Side-chain swaps in a nanobody against a Peptoniphilus N-acetyltransferase domain-containing protein

Target sequence: MRGFFIGYKDTKQKRKEKLMNIQNDGKQFYVGDASDPKAFLAYEYVDEHTVRAYHTVTKKEMQGQGMAWKLYAAFMDFVKKENLKVRPDCSYVKKKMEASEEDRPYLAE

Starting nanobody, numbered sequentially along the chain: QVQLQESGGGLVQAGGSLRLSCAASGNSISSYPMGWYRQAPGKEREFVAAIFRGGSAGYADSVKGRFTISRDNAKNTVYLQMNSLKPEDTAVYYCASLGGSYWGQGTQVTVSS

Structure prediction before any mutation:
Amino acid sequence: MRGFFIGYKDTKQKRKEKLMNIQNDGKQFYVGDASDPKAFLAYEYVDEHTVRAYHTVTKKEMQGQGMAWKLYAAFMDFVKKENLKVRPDCSYVKKKMEASEEDRPYLAE
Amino acid sequence: QVQLQESGGGLVQAGGSLRLSCAASGNSISSYPMGWYRQAPGKEREFVAAIFRGGSAGYADSVKGRFTISRDNAKNTVYLQMNSLKPEDTAVYYCASLGGSYWGQGTQVTVSS
Repeated sequence: MRGFFIGYKDTKQKRKEKLMNIQNDGKQFYVGDASDPKAFLAYEYVDEHTVRAYHTVTKKEMQGQGMAWKLYAAFMDFVKKENLKVRPDCSYVKKKMEASEEDRPYLAE
Repeated sequence: QVQLQESGGGLVQAGGSLRLSCAASGNSISSYPMGWYRQAPGKEREFVAAIFRGGSAGYADSVKGRFTISRDNAKNTVYLQMNSLKPEDTAVYYCASLGGSYWGQGTQVTVSS
């Protein structure tokens, strides 16, 4: 029963990978191919301690799945783990951060 | 003040491997997200790979699956393992902090067909 993994040994790893299907290539959080993502949140470092979030896009085939929120959540988890501040140059991220008591302290001055 | 020095570049045949090192001196780089960039002649510098403070990594599409970034905070060093090299990987490779404050001098990688 141990040839190719069509089996339960890989199920726990695949569940972790499903949670991590949002990827970060250093310039965006995205799903699909980095060169043509199905949905993304673009960011960049403006200094060693601050990033700007400047675009969020969800293609039509990904709409209705809460994808913008999932990308935002992944981005904010990264921000908190990396101890960064955010300049929200994207209206979606700005609104989400300003409305969140937990996230608002991460807004850049 | 942090100073970065790359090493490990050289000439290699297509399909081969190289391991680049980026040694930091002056101060610890453990609190900085670090990356590798490359610049081919006549082209703009492009992102290759990043390693974040928390240990996760990100890669440009062109190198994903072939290159691995890592760091050893005890040695104050960042590495780039480059496998399955192609002629289009030929460039000067730079180590840098992602915020742009610190850059190395670069090391030449040349991949012959």

All structures and binding effects described here are computed predictions, and none has been measured.

1. Q: Which direction does binding move with G58P+G99R? A: Sharply downward, in the prediction. In the starting design, our reference, G58 in CDR2 grazes target N24 and D25, while the backbone of G99 in CDR3 hydrogen-bonds to target E48. The variant has no reliably modelled placement on the target. Arginine might seem a natural partner for glutamate, but replacing glycines restricts the backbone, especially with proline. Either swap could be responsible.

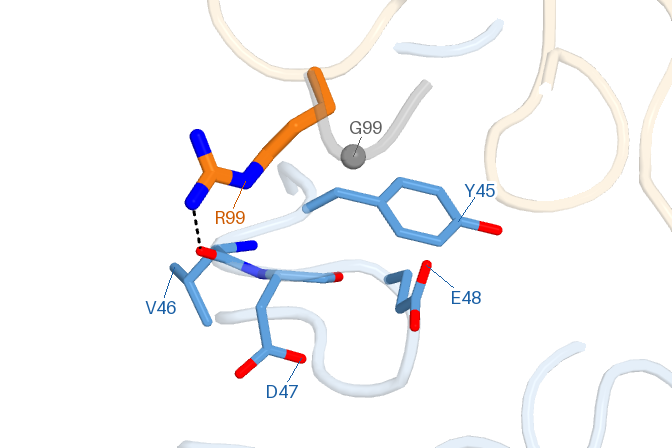
G99R near target Y45, D47 and E48, with the old side chain gray, the new one orange and target residues blue. Each close-up shows one of several predicted models, with close polar atoms joined by dashes; the text goes by what most predictions agree on, which may be fewer bonds.

2. Q: What happens to binding if we go with L98Y? A: It is predicted to get much weaker. L98 in CDR3 rests against Y45, on a target strand, and with tyrosine there the complex becomes uncertain. Perhaps the longer, stiffer side chain cannot fit where leucine sits in this arrangement. The starting design remains the reference.

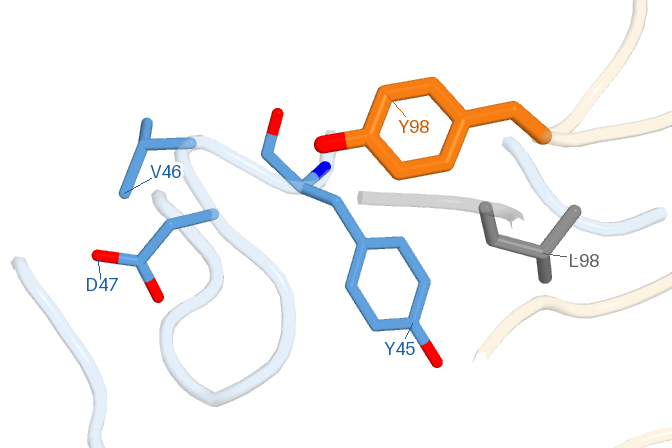
L98Y beside target Y45, V46 and D47.

3. Q: Would G54D+L98Y be a stronger or a weaker candidate for binding the target? A: Far stronger, the prediction suggests. The nanobody shifts, and Y98 lies against target loop residues D25 and G26, hydrogen-bonding to the D25 backbone. In CDR2, the backbone hydrogen bond from G54 to target E82 gives way to D54 pressing against E82, despite their like charges. Binder R53 loses some contacts with E82, while binder S31 gains target E48 and binder Y32 gains target Y45.

Since L98Y alone fared badly, D54 may favor a position in which the tyrosine is useful, though G54D is not tried alone. This pair becomes the reference.

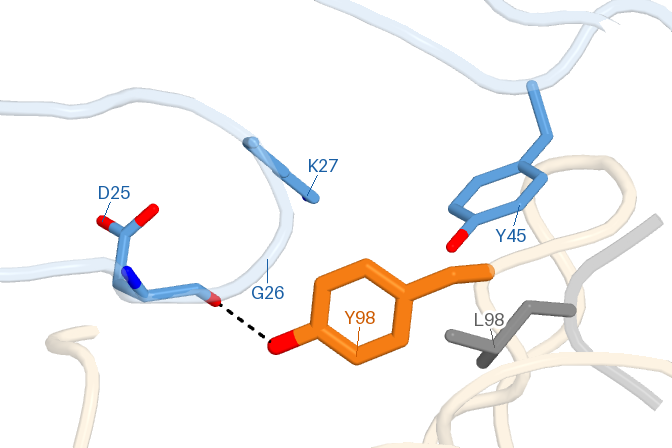
L98Y with target D25, G26, K27 and Y45.

4. Q: Could you tell me whether Y32H+D54N improves affinity? A: No, predicted affinity drops steeply. Y32 in CDR1 lies across target Y45, D47 and E48 and hydrogen-bonds to the E48 backbone, which the shorter histidine may not reach. Asparagine at 54 removes the like charge beside target E82, yet the variant finds no dependable position. We cannot separate the two effects.

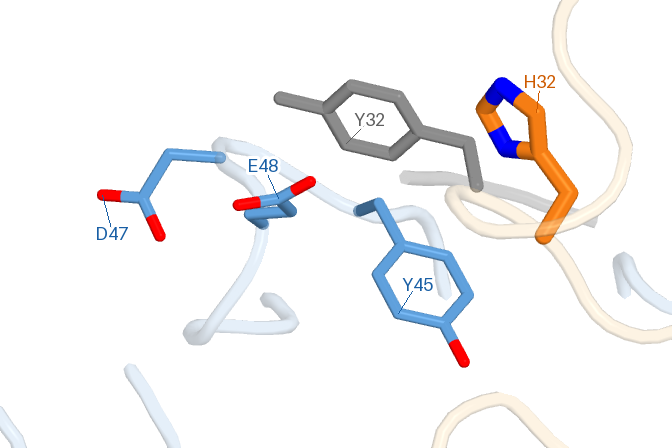
Y32H near target Y45, D47 and E48.

5. Q: Does Y32F+D54S make this a better or a worse binder? A: A much worse one, as computed. Lacking the hydroxyl, F32 loses the hydrogen bond to target E48 and touches only that residue. S54 trades like-charge contact for hydrogen bonds to target E82, and binder R53 regains bonds there too. However, binder Y98 lets go of target D25. The gains at E82 apparently do not make up for the losses elsewhere.

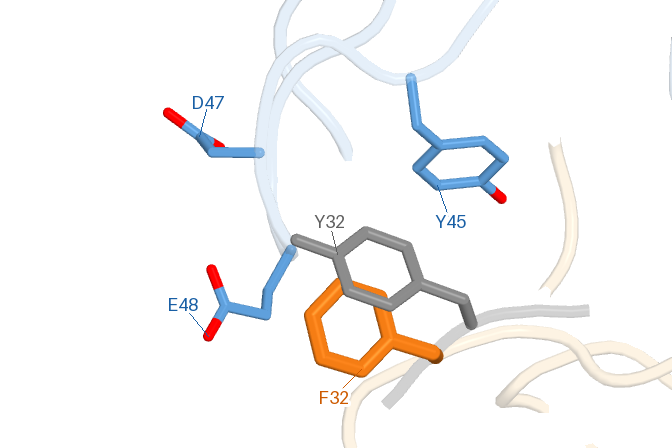
Y32F alongside target Y45, D47 and E48.

6. Q: Which way does binding go with S31G+A50M? A: Far downward, by prediction, with no trustworthy complex to inspect. Glycine removes the CDR1 serine side chain that can hydrogen-bond to target E48. A50 in CDR2 only brushes target D25, and a long methionine might crowd that loop. Both explanations are plausible, and neither is isolated.

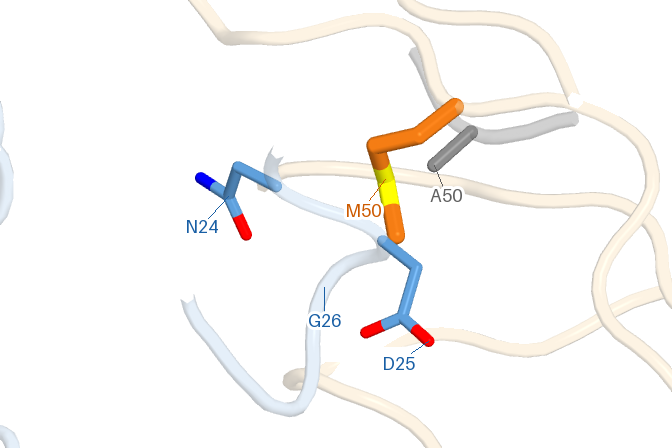
A50M near target N24, D25 and G26.

7. Q: What happens to binding with Y59F+Y98F? A: It is expected to weaken greatly, and the nanobody's placement becomes unclear. Each swap removes just a hydroxyl. Y59 in CDR2 skims target Q23 and Y30, whereas Y98 hydrogen-bonds to the backbone of target D25. Losing that bond is the likelier cause, though the pairing leaves this open.

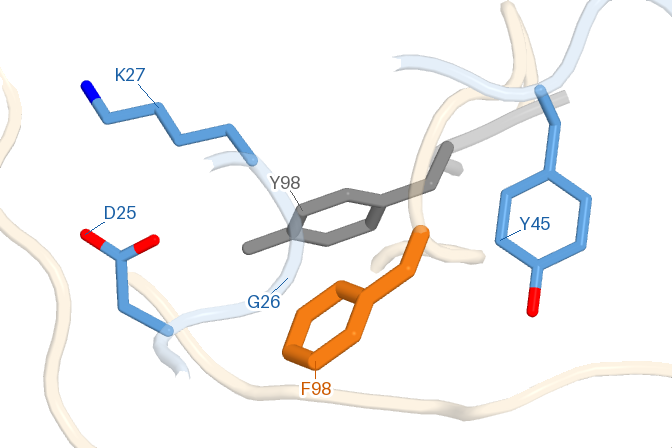
Y98F with target D25, G26, K27 and Y45.

8. Q: Would F52L+R53I be a stronger or a weaker candidate? A: Much weaker, it seems from the prediction, which yields no settled complex. F52 in CDR2 nestles against target N24, G26 and the helix residue F78. Its neighbor R53 forms a salt bridge with target E82 and a hydrogen bond to the target E48 backbone. Leucine gives up the broad ring, and isoleucine's side chain can make neither polar interaction, so both may cost something.

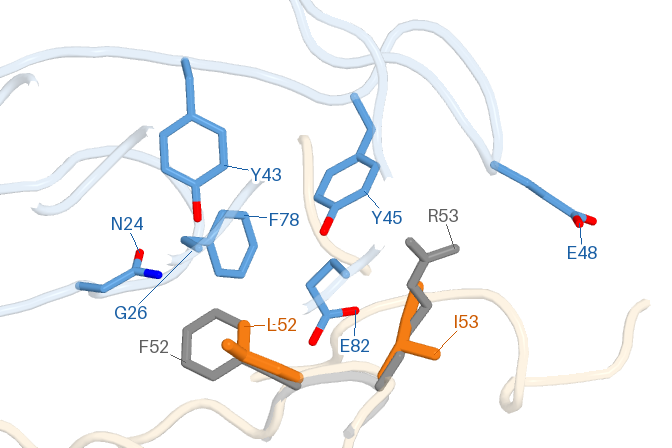
F52L+R53I laid onto the earlier design's pose, near target N24, G26, E48, F78 and E82.

9. Q: Can you tell me whether F52Y+Y59N raises affinity? A: No, computed affinity falls a long way, and the docking is uncertain. Tyrosine keeps the ring at 52 but adds a hydroxyl, which may lack room or a partner near target G26 and F78. Asparagine also removes the ring at 59 that lightly touches target Q23 and Y30, so the blame cannot be assigned.

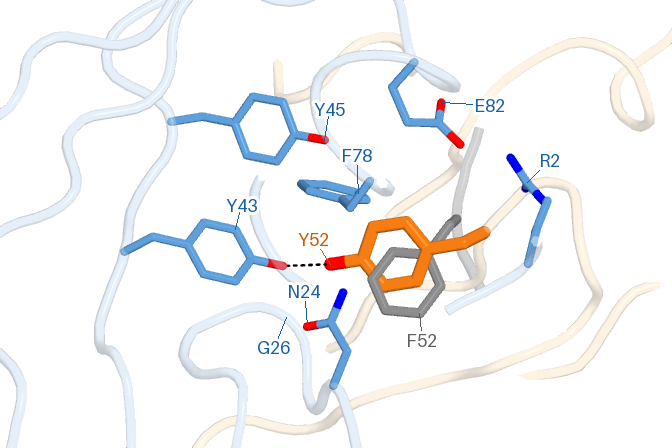
F52Y among target N24, G26, Y43, Y45 and F78.

10. Q: Does S28T+G99V give a better or a worse binder? A: A better one, as modelled. Position 28 in CDR1 has no lasting target contact with either residue. G99 has none in the reference either, but V99 settles against target Y45, D47 and E48. Binder Y98 gains target Y45 and binder R53 regains a backbone bond to target E82, while binder S31 and Y32 lose their contacts with E48 and Y45, respectively.

A compact nonpolar side chain can cover a tyrosine ring and the carbon stems of acidic residues, so valine is the likelier contributor, although it is not tested alone. Both swaps enter the reference.

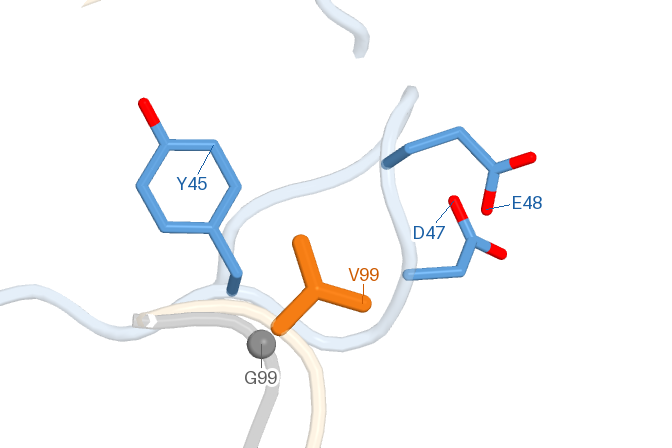
G99V beside target Y45, D47 and E48.

11. Q: Where does Y98N take binding? A: Steeply downward, in the calculation. Y98 now touches target G26, K27 and Y45 while bonding to the D25 backbone. Asparagine can also hydrogen-bond, but it is shorter and has no ring, and the variant cannot be placed with confidence. Polarity alone seems insufficient to span this site.

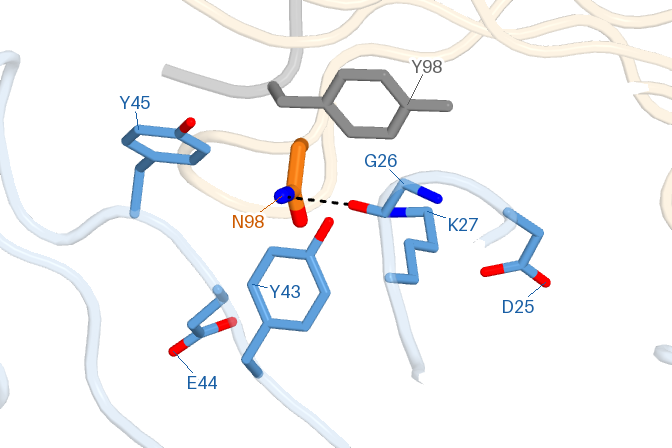
Y98N near target D25, G26, K27 and Y45.

12. Q: What happens if we go with F52M+Y98G? A: Predicted binding gets far weaker. The nanobody shifts, with M52 lying along target N24, D25 and G26 but missing F78. G98 makes a backbone-to-backbone hydrogen bond with target Y45 and abandons the tyrosine's loop contacts. CDR1 gains contacts with target Y45, D47 and E48, while binder R53 and D54 lose contacts with target E82. These new interactions appear to be a poor exchange for the two rings.

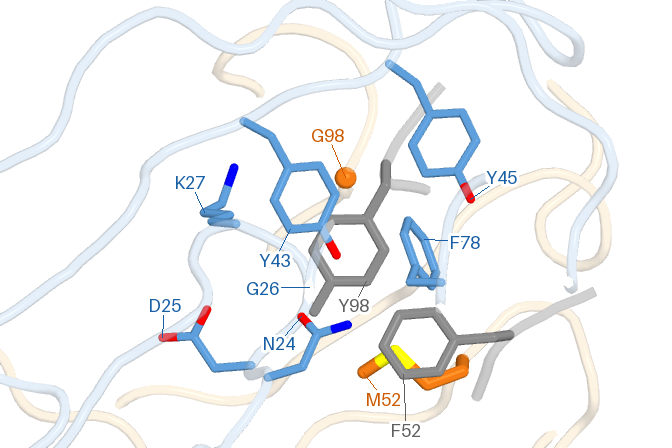
F52M+Y98G with target N24, D25, G26, Y45 and F78.

13. Q: Would T28S+Y98L be a stronger or a weaker candidate? A: Far weaker, the model suggests, with no clear bound arrangement. Both swaps restore starting residues. T28 has no steady hold on the target, which points toward position 98, where leucine cannot supply the hydrogen bond to target D25. A residue that served in the starting design need not suit one carrying D54 and V99.

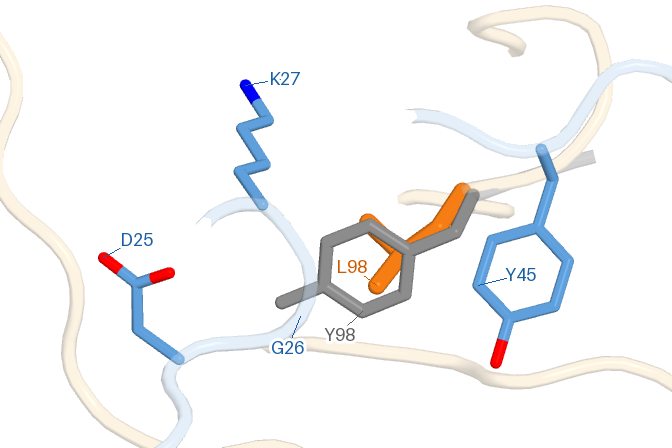
Y98L laid onto the earlier design's pose, near target D25, G26, K27 and Y45.

14. Q: Would you say F52T improves affinity? A: No, a large drop is predicted, and the placement is unreliable. This swap isolates position 52. Small, polar threonine probably cannot bridge from target N24 and G26 to F78 as phenylalanine does, which fits the poor showing of every variant so far that replaces F52.

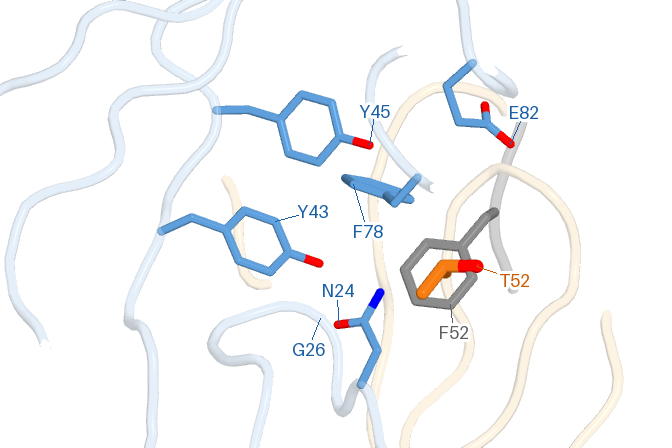
F52T near target N24, G26 and F78.

15. Q: Does P33M turn this into a better or a worse binder? A: A far worse one, by prediction. P33 in CDR1 sits against target Y45, and with methionine no convincing complex emerges. Proline offers a compact surface for an aromatic ring and stiffens its own loop. A long, flexible side chain may spoil either property.

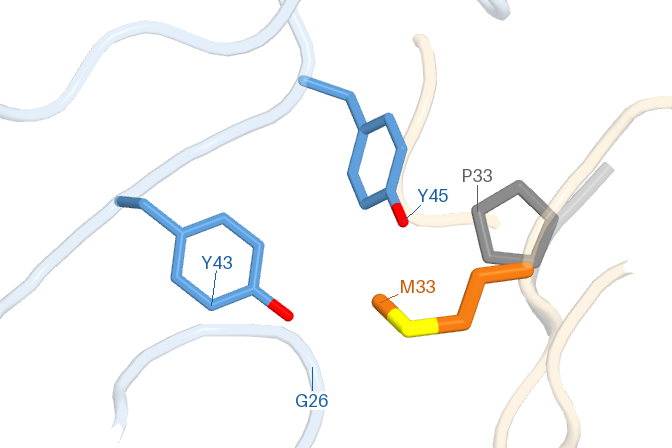
P33M laid onto the earlier design's pose, beside target G26, Y43 and Y45.

16. Q: Which direction does binding move with Y59E? A: Downward, as computed. Tyrosine and glutamate alike only graze target Q23, so the contacts do not explain the loss. Added negative charge facing a partly acidic site, or poorer support for CDR2, is only a guess.

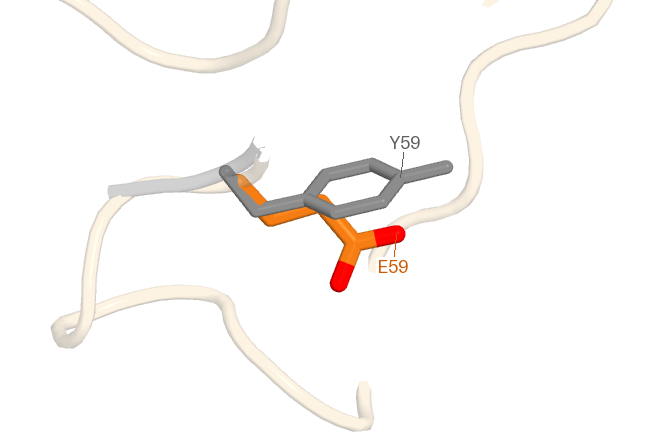
Y59E, with no target residue close enough to be drawn.

17. Q: What happens to binding with G58S? A: It is predicted to improve. G58 just brushes target N24, whereas S58 hydrogen-bonds to that residue's backbone. Framework Y37 of the binder also gains a bond to the target D25 backbone, and binder D54 forms a salt bridge with target K81. A small polar side chain seems to secure the loop and help seat the wider interface. S58 joins the reference.

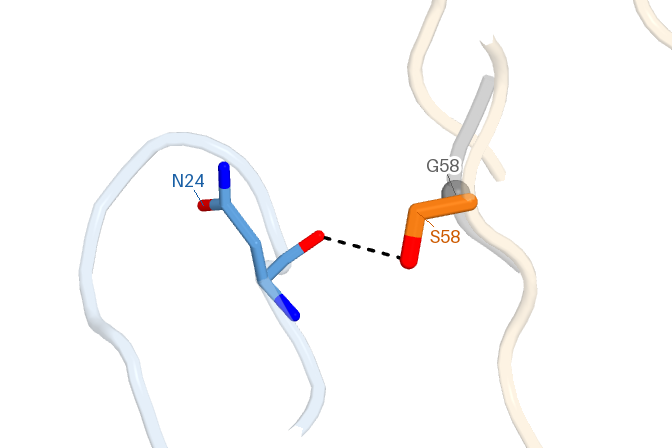
G58S beside target N24.

18. Q: Would F52Y+S58G be a stronger or a weaker candidate? A: Much weaker, in the prediction, and its position is uncertain. Glycine gives up the bond to target N24, while tyrosine adds a hydroxyl to the ring contacting target N24, G26 and F78. Since this amounts to the previous reference plus F52Y, and that design docked well with G58, the hydroxyl is the probable difficulty.

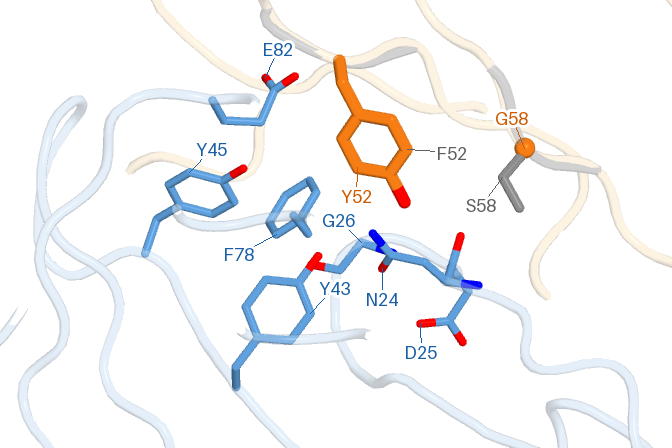
F52Y+S58G laid onto the earlier design's pose, near target N24, D25, G26 and F78.

19. Q: Could you tell me whether S56G+Y59D improves affinity? A: No, expected affinity falls sharply, and no dependable complex forms. S56 in CDR2 skims target K81 and E82, and Y59 skims target Q23. Such light contacts explain little. Glycine may loosen CDR2, and aspartate echoes the unfavorable glutamate at 59, but the swaps are not separated.

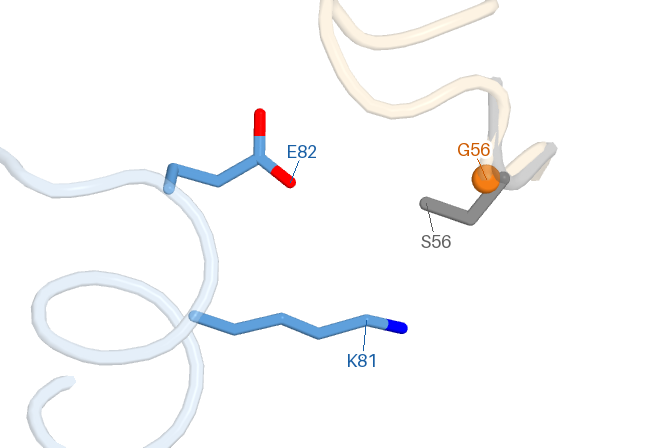
S56G laid onto the earlier design's pose, near target K81 and E82.

The best design overall is variant 17, carrying S28T+G54D+G58S+L98Y+G99V. It has a confidently modelled interface and is predicted to bind far better than the start.

Final sequence: QVQLQESGGGLVQAGGSLRLSCAASGNTISSYPMGWYRQAPGKEREFVAAIFRDGSASYADSVKGRFTISRDNAKNTVYLQMNSLKPEDTAVYYCASYVGSYWGQGTQVTVSS

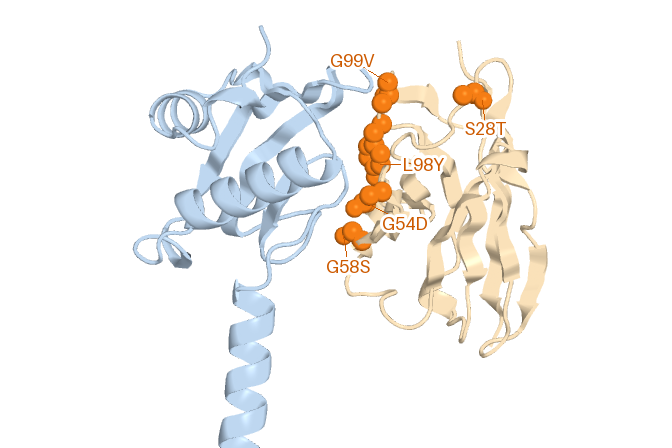
The final complex, with the target pale blue, the binder pale orange and the side chains that differ from the start as orange spheres.

What does this target want from a binder? The predictions favor hydrogen bonds to the backbone of its N24–D25 loop, supplied by binder S58, Y37 and Y98, with framework F47 resting against D25. They favor phenylalanine at binder position 52 to span target N24, G26 and F78. Tyrosine at 98 links the loop to target Y45, although it helps only in designs that also carry D54. Around target Y45, D47 and E48, they favor compact P33 and V99, together with the ring of Y32. At the target helix, binder R53 bonds to E82 through its backbone, and D54 pairs with K81 despite the like charge nearby.

The predictions discourage shrinking F52 or adding a hydroxyl to it, replacing Y98 in this arrangement, putting a long side chain at 33, and placing an acid at 59. They also suggest judging each swap in context, because the same tyrosine at 98 does poorly alone and well with a partner.